# Fitting a nanobody to an anti-sigma factor antagonist

How can a binder bury a greasy surface while satisfying the polar groups scattered across it? The site on this anti-sigma factor antagonist from Planctomycetia is largely helical, with leucines and isoleucines beside hydroxyls, lysines and exposed backbone. Covering the hydrocarbon is favorable, but polar groups that lose their water need new partners.

Target sequence: MTNTKRIDVSESASVTVVRFKDSKIIDPESIQELGAELFDLIEQDDRKKLVLNFSDIEFLSSAALGKLITFDKKAKRAGSRLILTNISPEIFQVFAITNLDKLFEIKDTEADGLAVL

Starting nanobody (VHH): QVQLVETGGGLVQAGGSLRLSCAASGNIIDFLRTGWYRQAPGKQRELVAAIYVDGGTIYADSVQGRFTISRDNAKNAVYLQMNSLTPEDTAVYFCNAWDAGLIGNEYEYDYWGQGTQVTVSS

Folding the sequences together gives this model.
């Protein structure tokens, strides 16, 4: 349906599963497009159950992470539930140190995320 | 190299208010998180409040509803408005920033100010 540049969207048992097309989310244009595509899942498509799978992510800028924080805020306001999964240890350490692990609902694997939705 | 300078500390009576300021030499909109920690004598440094690059905020349970963190991008500064102060809020307050320009590698840096003393008398 959508020919998105930054994310792949699929469904599993009424849960929207999101994968990233790029392993590195660094440049401003890519970050803006990523944000817009994620926000549309809530604002245009009204998706209520979402898993964001980080298996393909090696690096992201703090600006890209800011889009994820905004995405989570939009999801919560809309009554949607967002779970992040498959976060590498290196990226997770930044989440833990900066307390983003308290902001986001995080599970180890996509399967774990699906199991609670 | 980023330098953080705190101002606004001082002596205040319980129930009073103070506003702390943290001026940065770098561009604060590039930081993942900017915030305030405090350390009372003989205690470990603890997070008080933080503001993320997107404007989202977090607060310690002990200050929720009394303290407000804010950011002024034009002045390159972060503020902590502290209301309804109690003697338990007495501490050195430190500004902290996380410069995570590229997450997932070893390019994360944190920066600390020198601290400013806040003393709340009963």
């Amino acid at each position: 349906m959508t020919n998105t540049k930054r994310i792949d969207v699929s469904e599993s048992a009424s849960v929207t599963v999101v994968r990233f097309k790029d392993s590195k989310i660094i440049d401003p244009e890519s970050i803006q497009e990523l944000g817009a595509e994620l926000f549309d899942l809530i604002e245009q498509d009204d998706r209520k159950k979402l898993v964001l799978n980080f298996s393909d992510i090696e690096f992201l800028s703090s600006a890209a992470l800011g889009k994820l924080i905004t995405f989570d805020k939009k999801a919560k306001r809309a009554g949607s539930r967002l779970i992040l999964t498959n976060i590498s240890p290196e990226i997770f350490q930044v989440f833990a140190i900066t307390n983003l692990d308290k902001l986001f609902e995080i599970k180890d694997t996509e399967a774990d995320g699906l199991a609670v939705l | 190299q980023v330098q953080l300078v705190e101002t606004g500390g001082g002596l205040v009576q319980a129930g009073g208010s103070l506003r702390l300021s943290c001026a940065a030499s770098g561009n604060i909109i590039d930081f993942l998180r900017t915030g305030w920690y405090r350390q009372a004598p003989g205690k470990q440094r603890e997070l008080v409040a933080a503001i993320y690059v997107d404007g989202g905020t977090i607060y310690a349970d002990s200050v929720q509803g009394r303290f407000t963190i804010s950011r002024d991008n034009a002045k390159n500064a972060v503020y902590l408005q502290m209301n309804s102060l109690t003697p338990e809020d007495t501490a050195v307050y430190f500004c902290n920033a996380w410069d995570a320009g590229l997450i997932g590698n070893e390019y994360e840096y944190d920066y600390w100010g020198q601290g400013t003393q806040v003393t709340v008398s009963s």

All structures here are computed, and every verdict rests on prediction rather than measured binding. Each candidate is compared with the reference, the best design so far. Numbering runs sequentially along each chain, without an antibody scheme. Residues belong to the nanobody unless marked as the target's.

## R33->H, Y52->F, D54->V and G104->L

R33 in CDR1 hydrogen-bonds to target T98 and N99. In CDR2, Y52 bonds to the target T98 backbone and D54 to target T70, while G104 in CDR3 only grazes the surface. The candidate is a poorer predicted binder, with no reliable pose. Removing several polar anchors at once may be responsible.

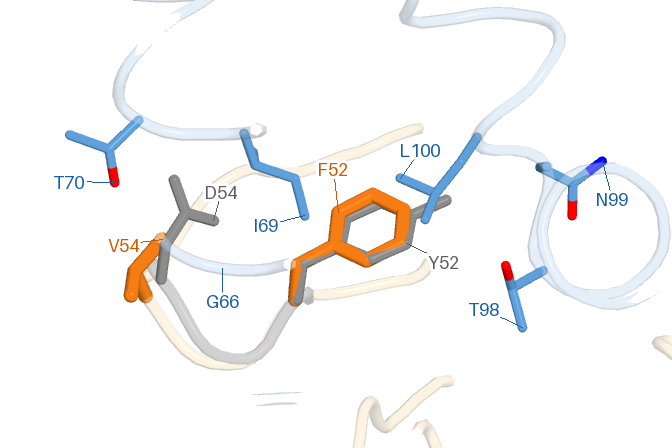
D54->V and Y52->F overlaid on the reference pose near target I69, T70 and T98, with old side chains gray, new ones orange and target residues blue. Only one of the repeated predictions is pictured each time, with dashes for its possible hydrogen bonds; some don't hold up in repeat predictions, and the text doesn't count them.

## R33->Q and G56->T

R33 lies against target T98 and N99; G56 in CDR2 scarcely reaches target K73. This pair is predicted to stabilize the complex greatly and becomes the reference. Q33 keeps the bond to target N99, which framework Y37 and L47 now also engage. T56 packs against target I69 and hydrogen-bonds to target K73. Threonine's methyl and hydroxyl plausibly suit this mixed patch, though either mutation could drive the gain.

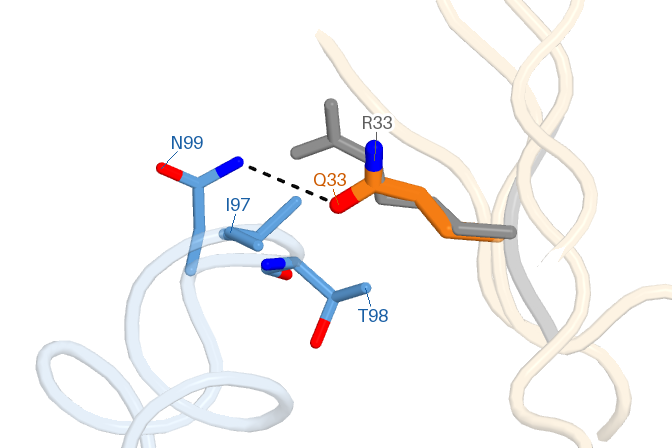
R33->Q beside target I97, T98 and N99.

## L32->Y and V53->A

L32 in CDR1 rests on target L65 and T98, while V53 in CDR2 brushes target S62 and G66. The result is a much poorer predicted binder, without a dependable pose. Tyrosine may fit badly in leucine's space, or alanine may undersupport its loop.

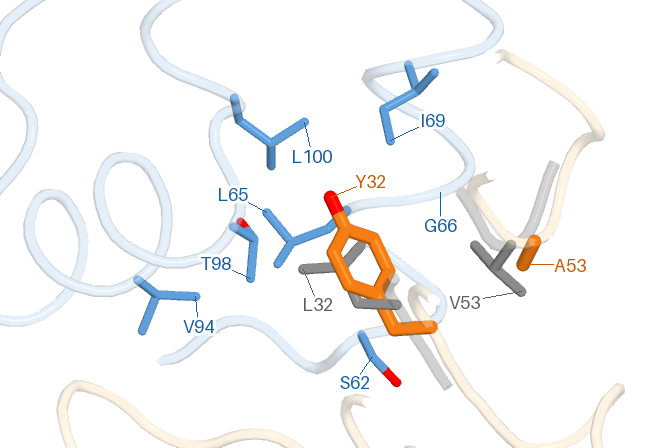
L32->Y and V53->A near target S62, L65 and T98.

## Q33->R, T56->K, G101->Y and L102->G

Q33 bonds to target N99 and T56 to target K73. In CDR3, G101 skims target L60 and L102 contacts target I26. Together the mutations are predicted to destabilize the complex severely, and no convincing pose emerges. Repulsion between K56 and target K73 is one possible cause.

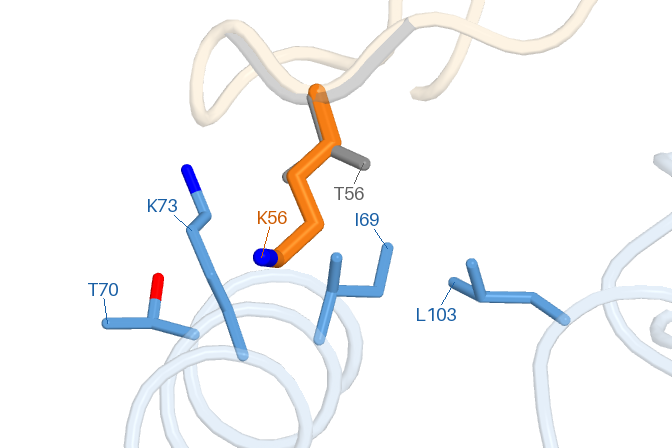
T56->K overlaid on the reference pose near target I69 and K73.

## L32->F, D54->N, T56->L and L102->Q

L32 and L102 supply nonpolar packing, D54 forms a salt bridge with target K73, and T56 hydrogen-bonds to that same lysine. This candidate is a far poorer predicted binder. Its pose is uncertain, but losing both the carboxylate and the hydroxyl could leave the lysine poorly partnered.

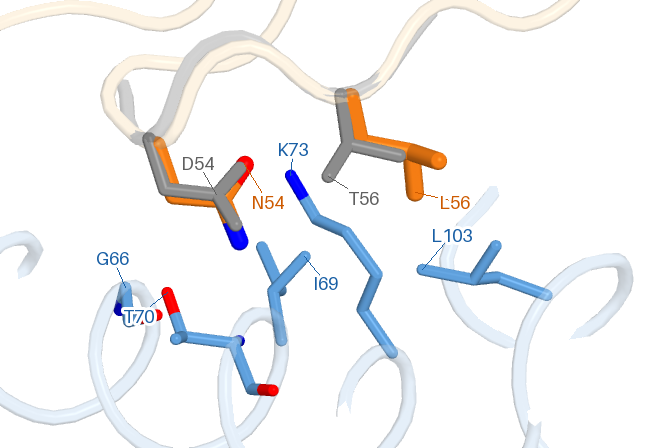
D54->N and T56->L overlaid on the reference pose near target I69, T70 and K73.

## E108->V

E108 in CDR3 makes only glancing contact with target V94. Valine is predicted to stabilize the complex, and the reference now carries it. V108 packs against target I97, while Q33 trades its bond to target N99 for the target T98 backbone. A small hydrocarbon probably suits this nonpolar edge better than a charge that needs water.

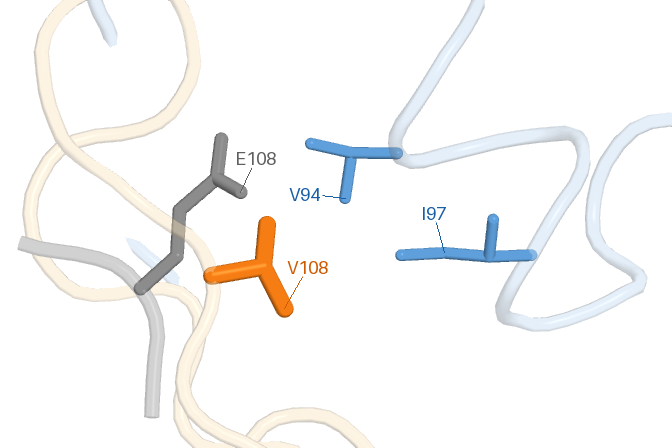
E108->V beside target V94 and I97.

## F31->L and A100->V

F31 in CDR1 has no persistent target contact, and A100 in CDR3 lies loosely by target S62 and V94. The pair is predicted to destabilize the complex strongly. V100 reaches target S62, but the pose shifts, and Q33 and Y52 each lose a contact with target T98. This comparison cannot apportion the blame.

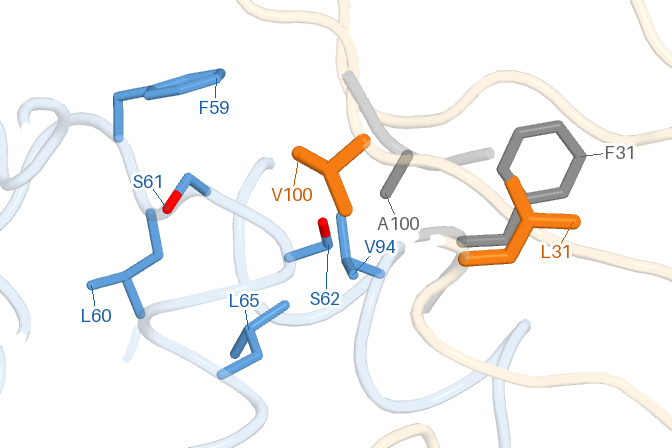
A100->V and F31->L, with target S62, L65 and V94.

## Q33->S, Y52->F, W98->H and L102->I

Q33 and Y52 bond to the target T98 backbone, W98 in CDR3 covers target I97 and T98, and L102 touches target I26, F59 and L60. A much poorer predicted binder results. H98 bonds to the target I97 backbone and F52 finds new packing, but both bonds to target T98 disappear. Serine is probably too short to supply one, and phenylalanine lacks the hydroxyl for the other.

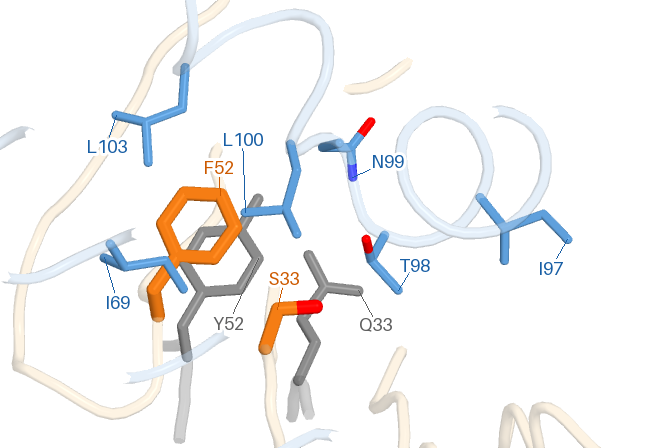
Y52->F and Q33->S around target T98, N99 and L100.

## W98->H

W98 lays its indole over target I97 and T98. Histidine alone is predicted to destabilize the complex. It touches the same residues, but Q33 loses its bond to the target T98 backbone. The smaller, more polar ring likely covers this patch less well.

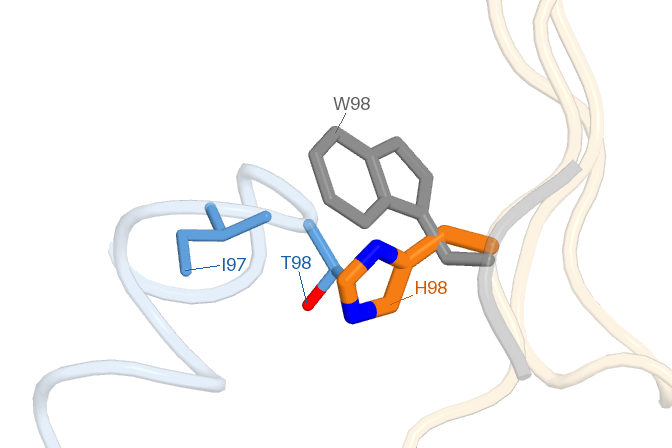
W98->H against target I97 and T98.

## W98->L and G104->F

W98 spans target I97 and T98; G104 sits lightly near target E90 and I91. This combination is a poorer predicted binder. F104 packs against target E90, but L98 no longer reaches target I97. As with histidine, reduced coverage may matter more than polarity.

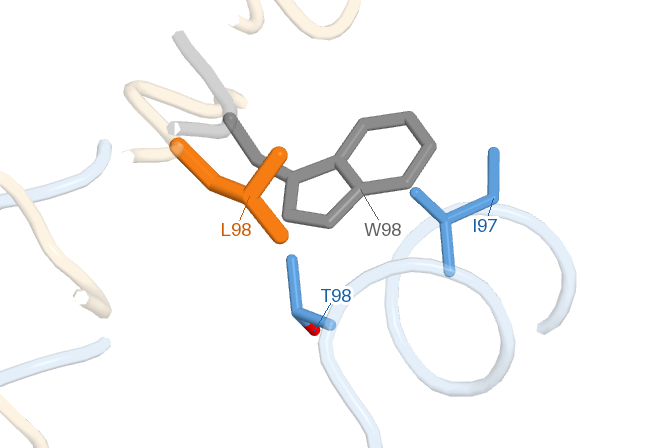
W98->L beside target I97 and T98.

## D30->S and T56->D

D30 in CDR1 hardly meets target S62, whereas T56 engages target I69 and K73. These mutations are predicted to destabilize the complex sharply, leaving no trustworthy pose. Aspartate might pair with the lysine, but it sacrifices threonine's methyl and puts a second charge near D54. The loss of D30 could also contribute.

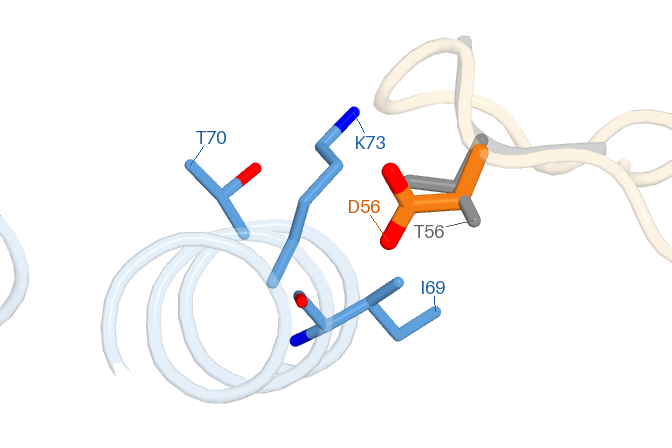
T56->D overlaid on the reference pose near target I69, T70 and K73.

## D30->L and D54->L

D30 is peripheral, while D54 bonds to both the side chain and backbone of target T70. With two leucines, the candidate is a far poorer predicted binder and has no settled pose. Leucine cannot replace those bonds, a plausible but unisolated cause.

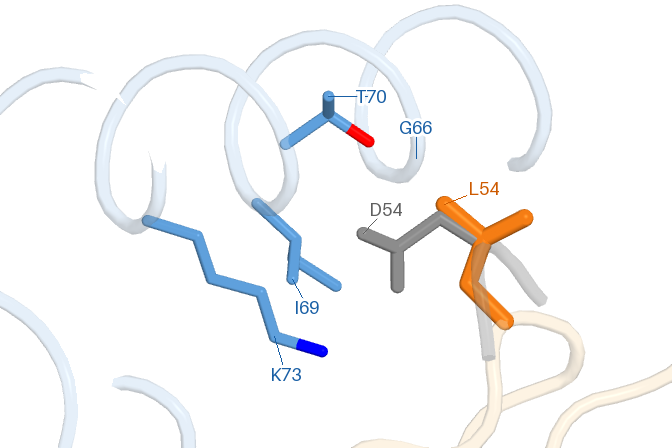
D54->L near target G66, I69, T70 and K73.

## F31->L

F31 makes no lasting contact with the target. Changing it alone is predicted to destabilize the complex greatly. L31 also stays clear, yet Y52 loses packing with target T98 and D54 with target G66. The ring may organize the binding loops, and its loss could explain the earlier result with A100->V.

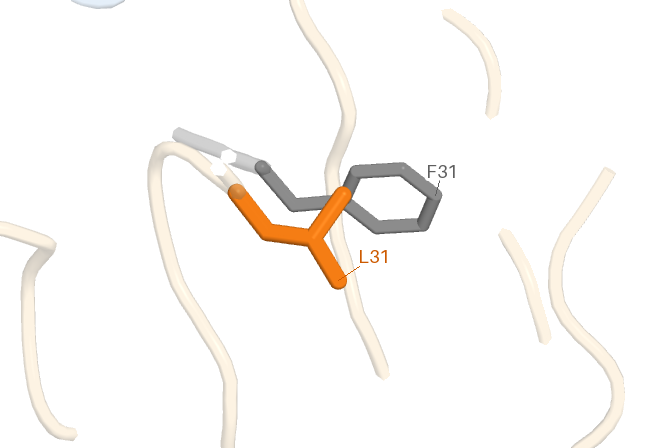
F31->L, with no target residue close enough to draw.

## I58->L, A100->V, L102->V and Y109->Q

I58 in CDR2 contacts target N99, A100 grazes target S62 and V94, L102 packs against target I26, F59 and L60, and Y109 in CDR3 has no steady partner. This candidate is a better predicted binder, and all four mutations enter the reference.

V100 packs against target L65 and V94, and its backbone bonds to target S62, as do D99 and the L32 backbone. L58 meets target K102, while V102 and Q109 hold no steady contacts. A snugger fit around the serine may explain the gain, but no single mutation can claim it.

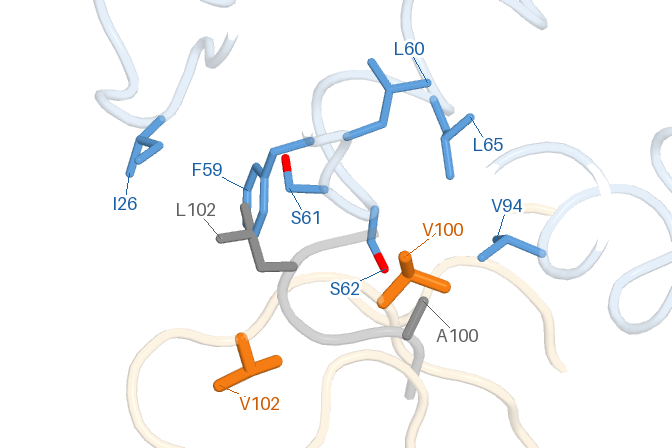
A100->V and L102->V near target I26, S62, L65 and V94.

## F31->Y and D99->M

F31 now brushes target S62, to which D99 in CDR3 hydrogen-bonds. The mutations are predicted to destabilize the complex. Both new residues merely skim the serine, and Q33 loses its bond to target N99. Methionine's weak hydrogen bonding may account for this, though the added tyrosine hydroxyl could also matter.

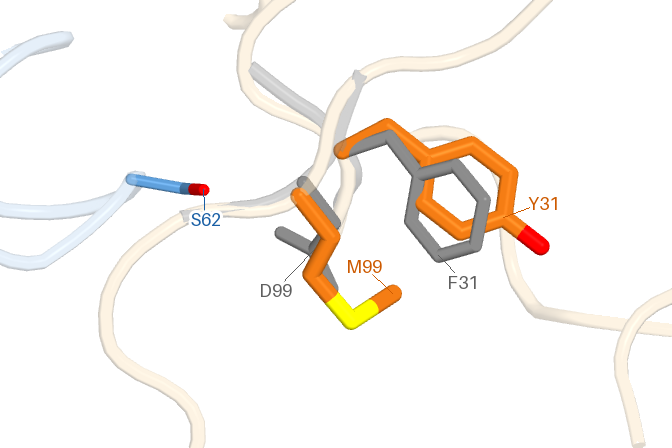
D99->M and F31->Y beside target S62.

## V100->P

V100 combines backbone bonds to target S62 with packing against target L65 and V94. Proline makes a much poorer predicted binder. Only the target V94 contact survives at this position, although G101 picks up a bond to the serine. Proline lacks an amide hydrogen and restricts the backbone, probably disrupting the loop's fit.

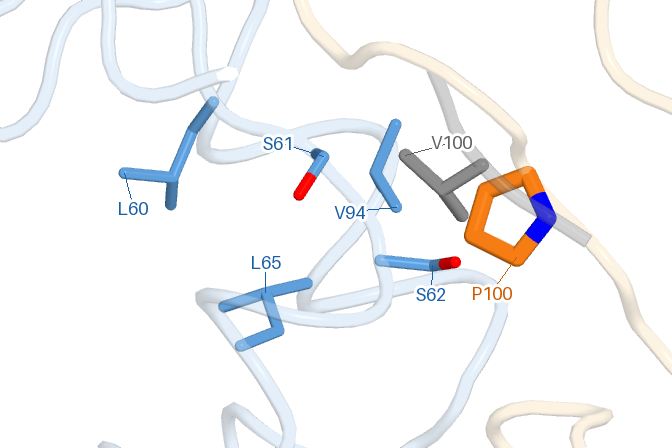
V100->P near target S62, L65 and V94.

## L32->H

L32 packs against target S62, L65 and T98, and its backbone bonds to the serine. Histidine is predicted to destabilize the complex. H32 gains a bond to target T98 and packing with target L100, but both it and D99 lose their bonds to target S62. As with tyrosine and phenylalanine, a flat ring may fit less well than leucine.

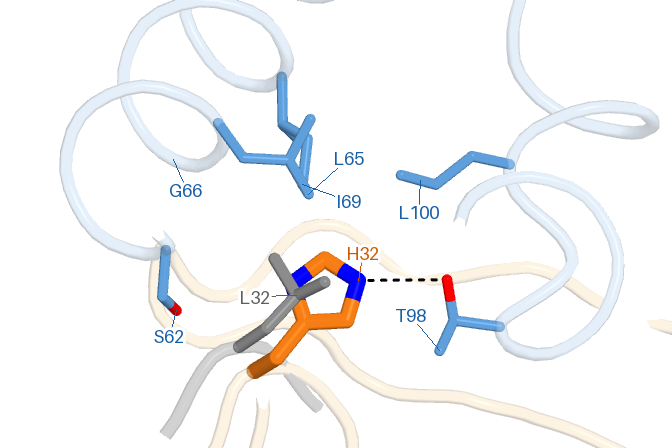
L32->H among target S62, L65, T98 and L100.

## What the predictions favor

The best design carries R33->Q, G56->T, I58->L, A100->V, L102->V, E108->V and Y109->Q. It is a far better predicted binder than the start, with a confidently modelled interface.

Final sequence: QVQLVETGGGLVQAGGSLRLSCAASGNIIDFLQTGWYRQAPGKQRELVAAIYVDGTTLYADSVQGRFTISRDNAKNAVYLQMNSLTPEDTAVYFCNAWDVGVIGNEYVQDYWGQGTQVTVSS

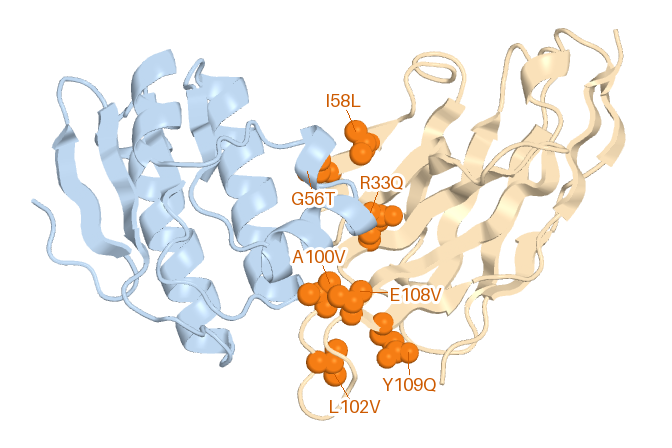
The final complex, with the target pale blue, the nanobody pale orange and side chains that differ from the start as orange spheres.

The predictions favor aliphatic L32 and V100 against target L65, a broad W98 ring over target I97 and T98, and nonpolar valine at 108. Y107 covers target F59, I91 and V94, although it is never varied. Behind the interface, F31 appears to provide aromatic support.

The polar groups need matching partners: D99 and nanobody backbone for target S62, Q33 and Y37 for target N99, Y52 for the target T98 backbone, and D54 with T56 for target T70 and K73.

Single mutations argue against leucine at 31, histidine at 32 or 98, and proline at 100. Combined mutations suggest, less firmly, avoiding larger rings at 32, a charge at 56, and loss of the Y52 hydroxyl or D54 carboxylate.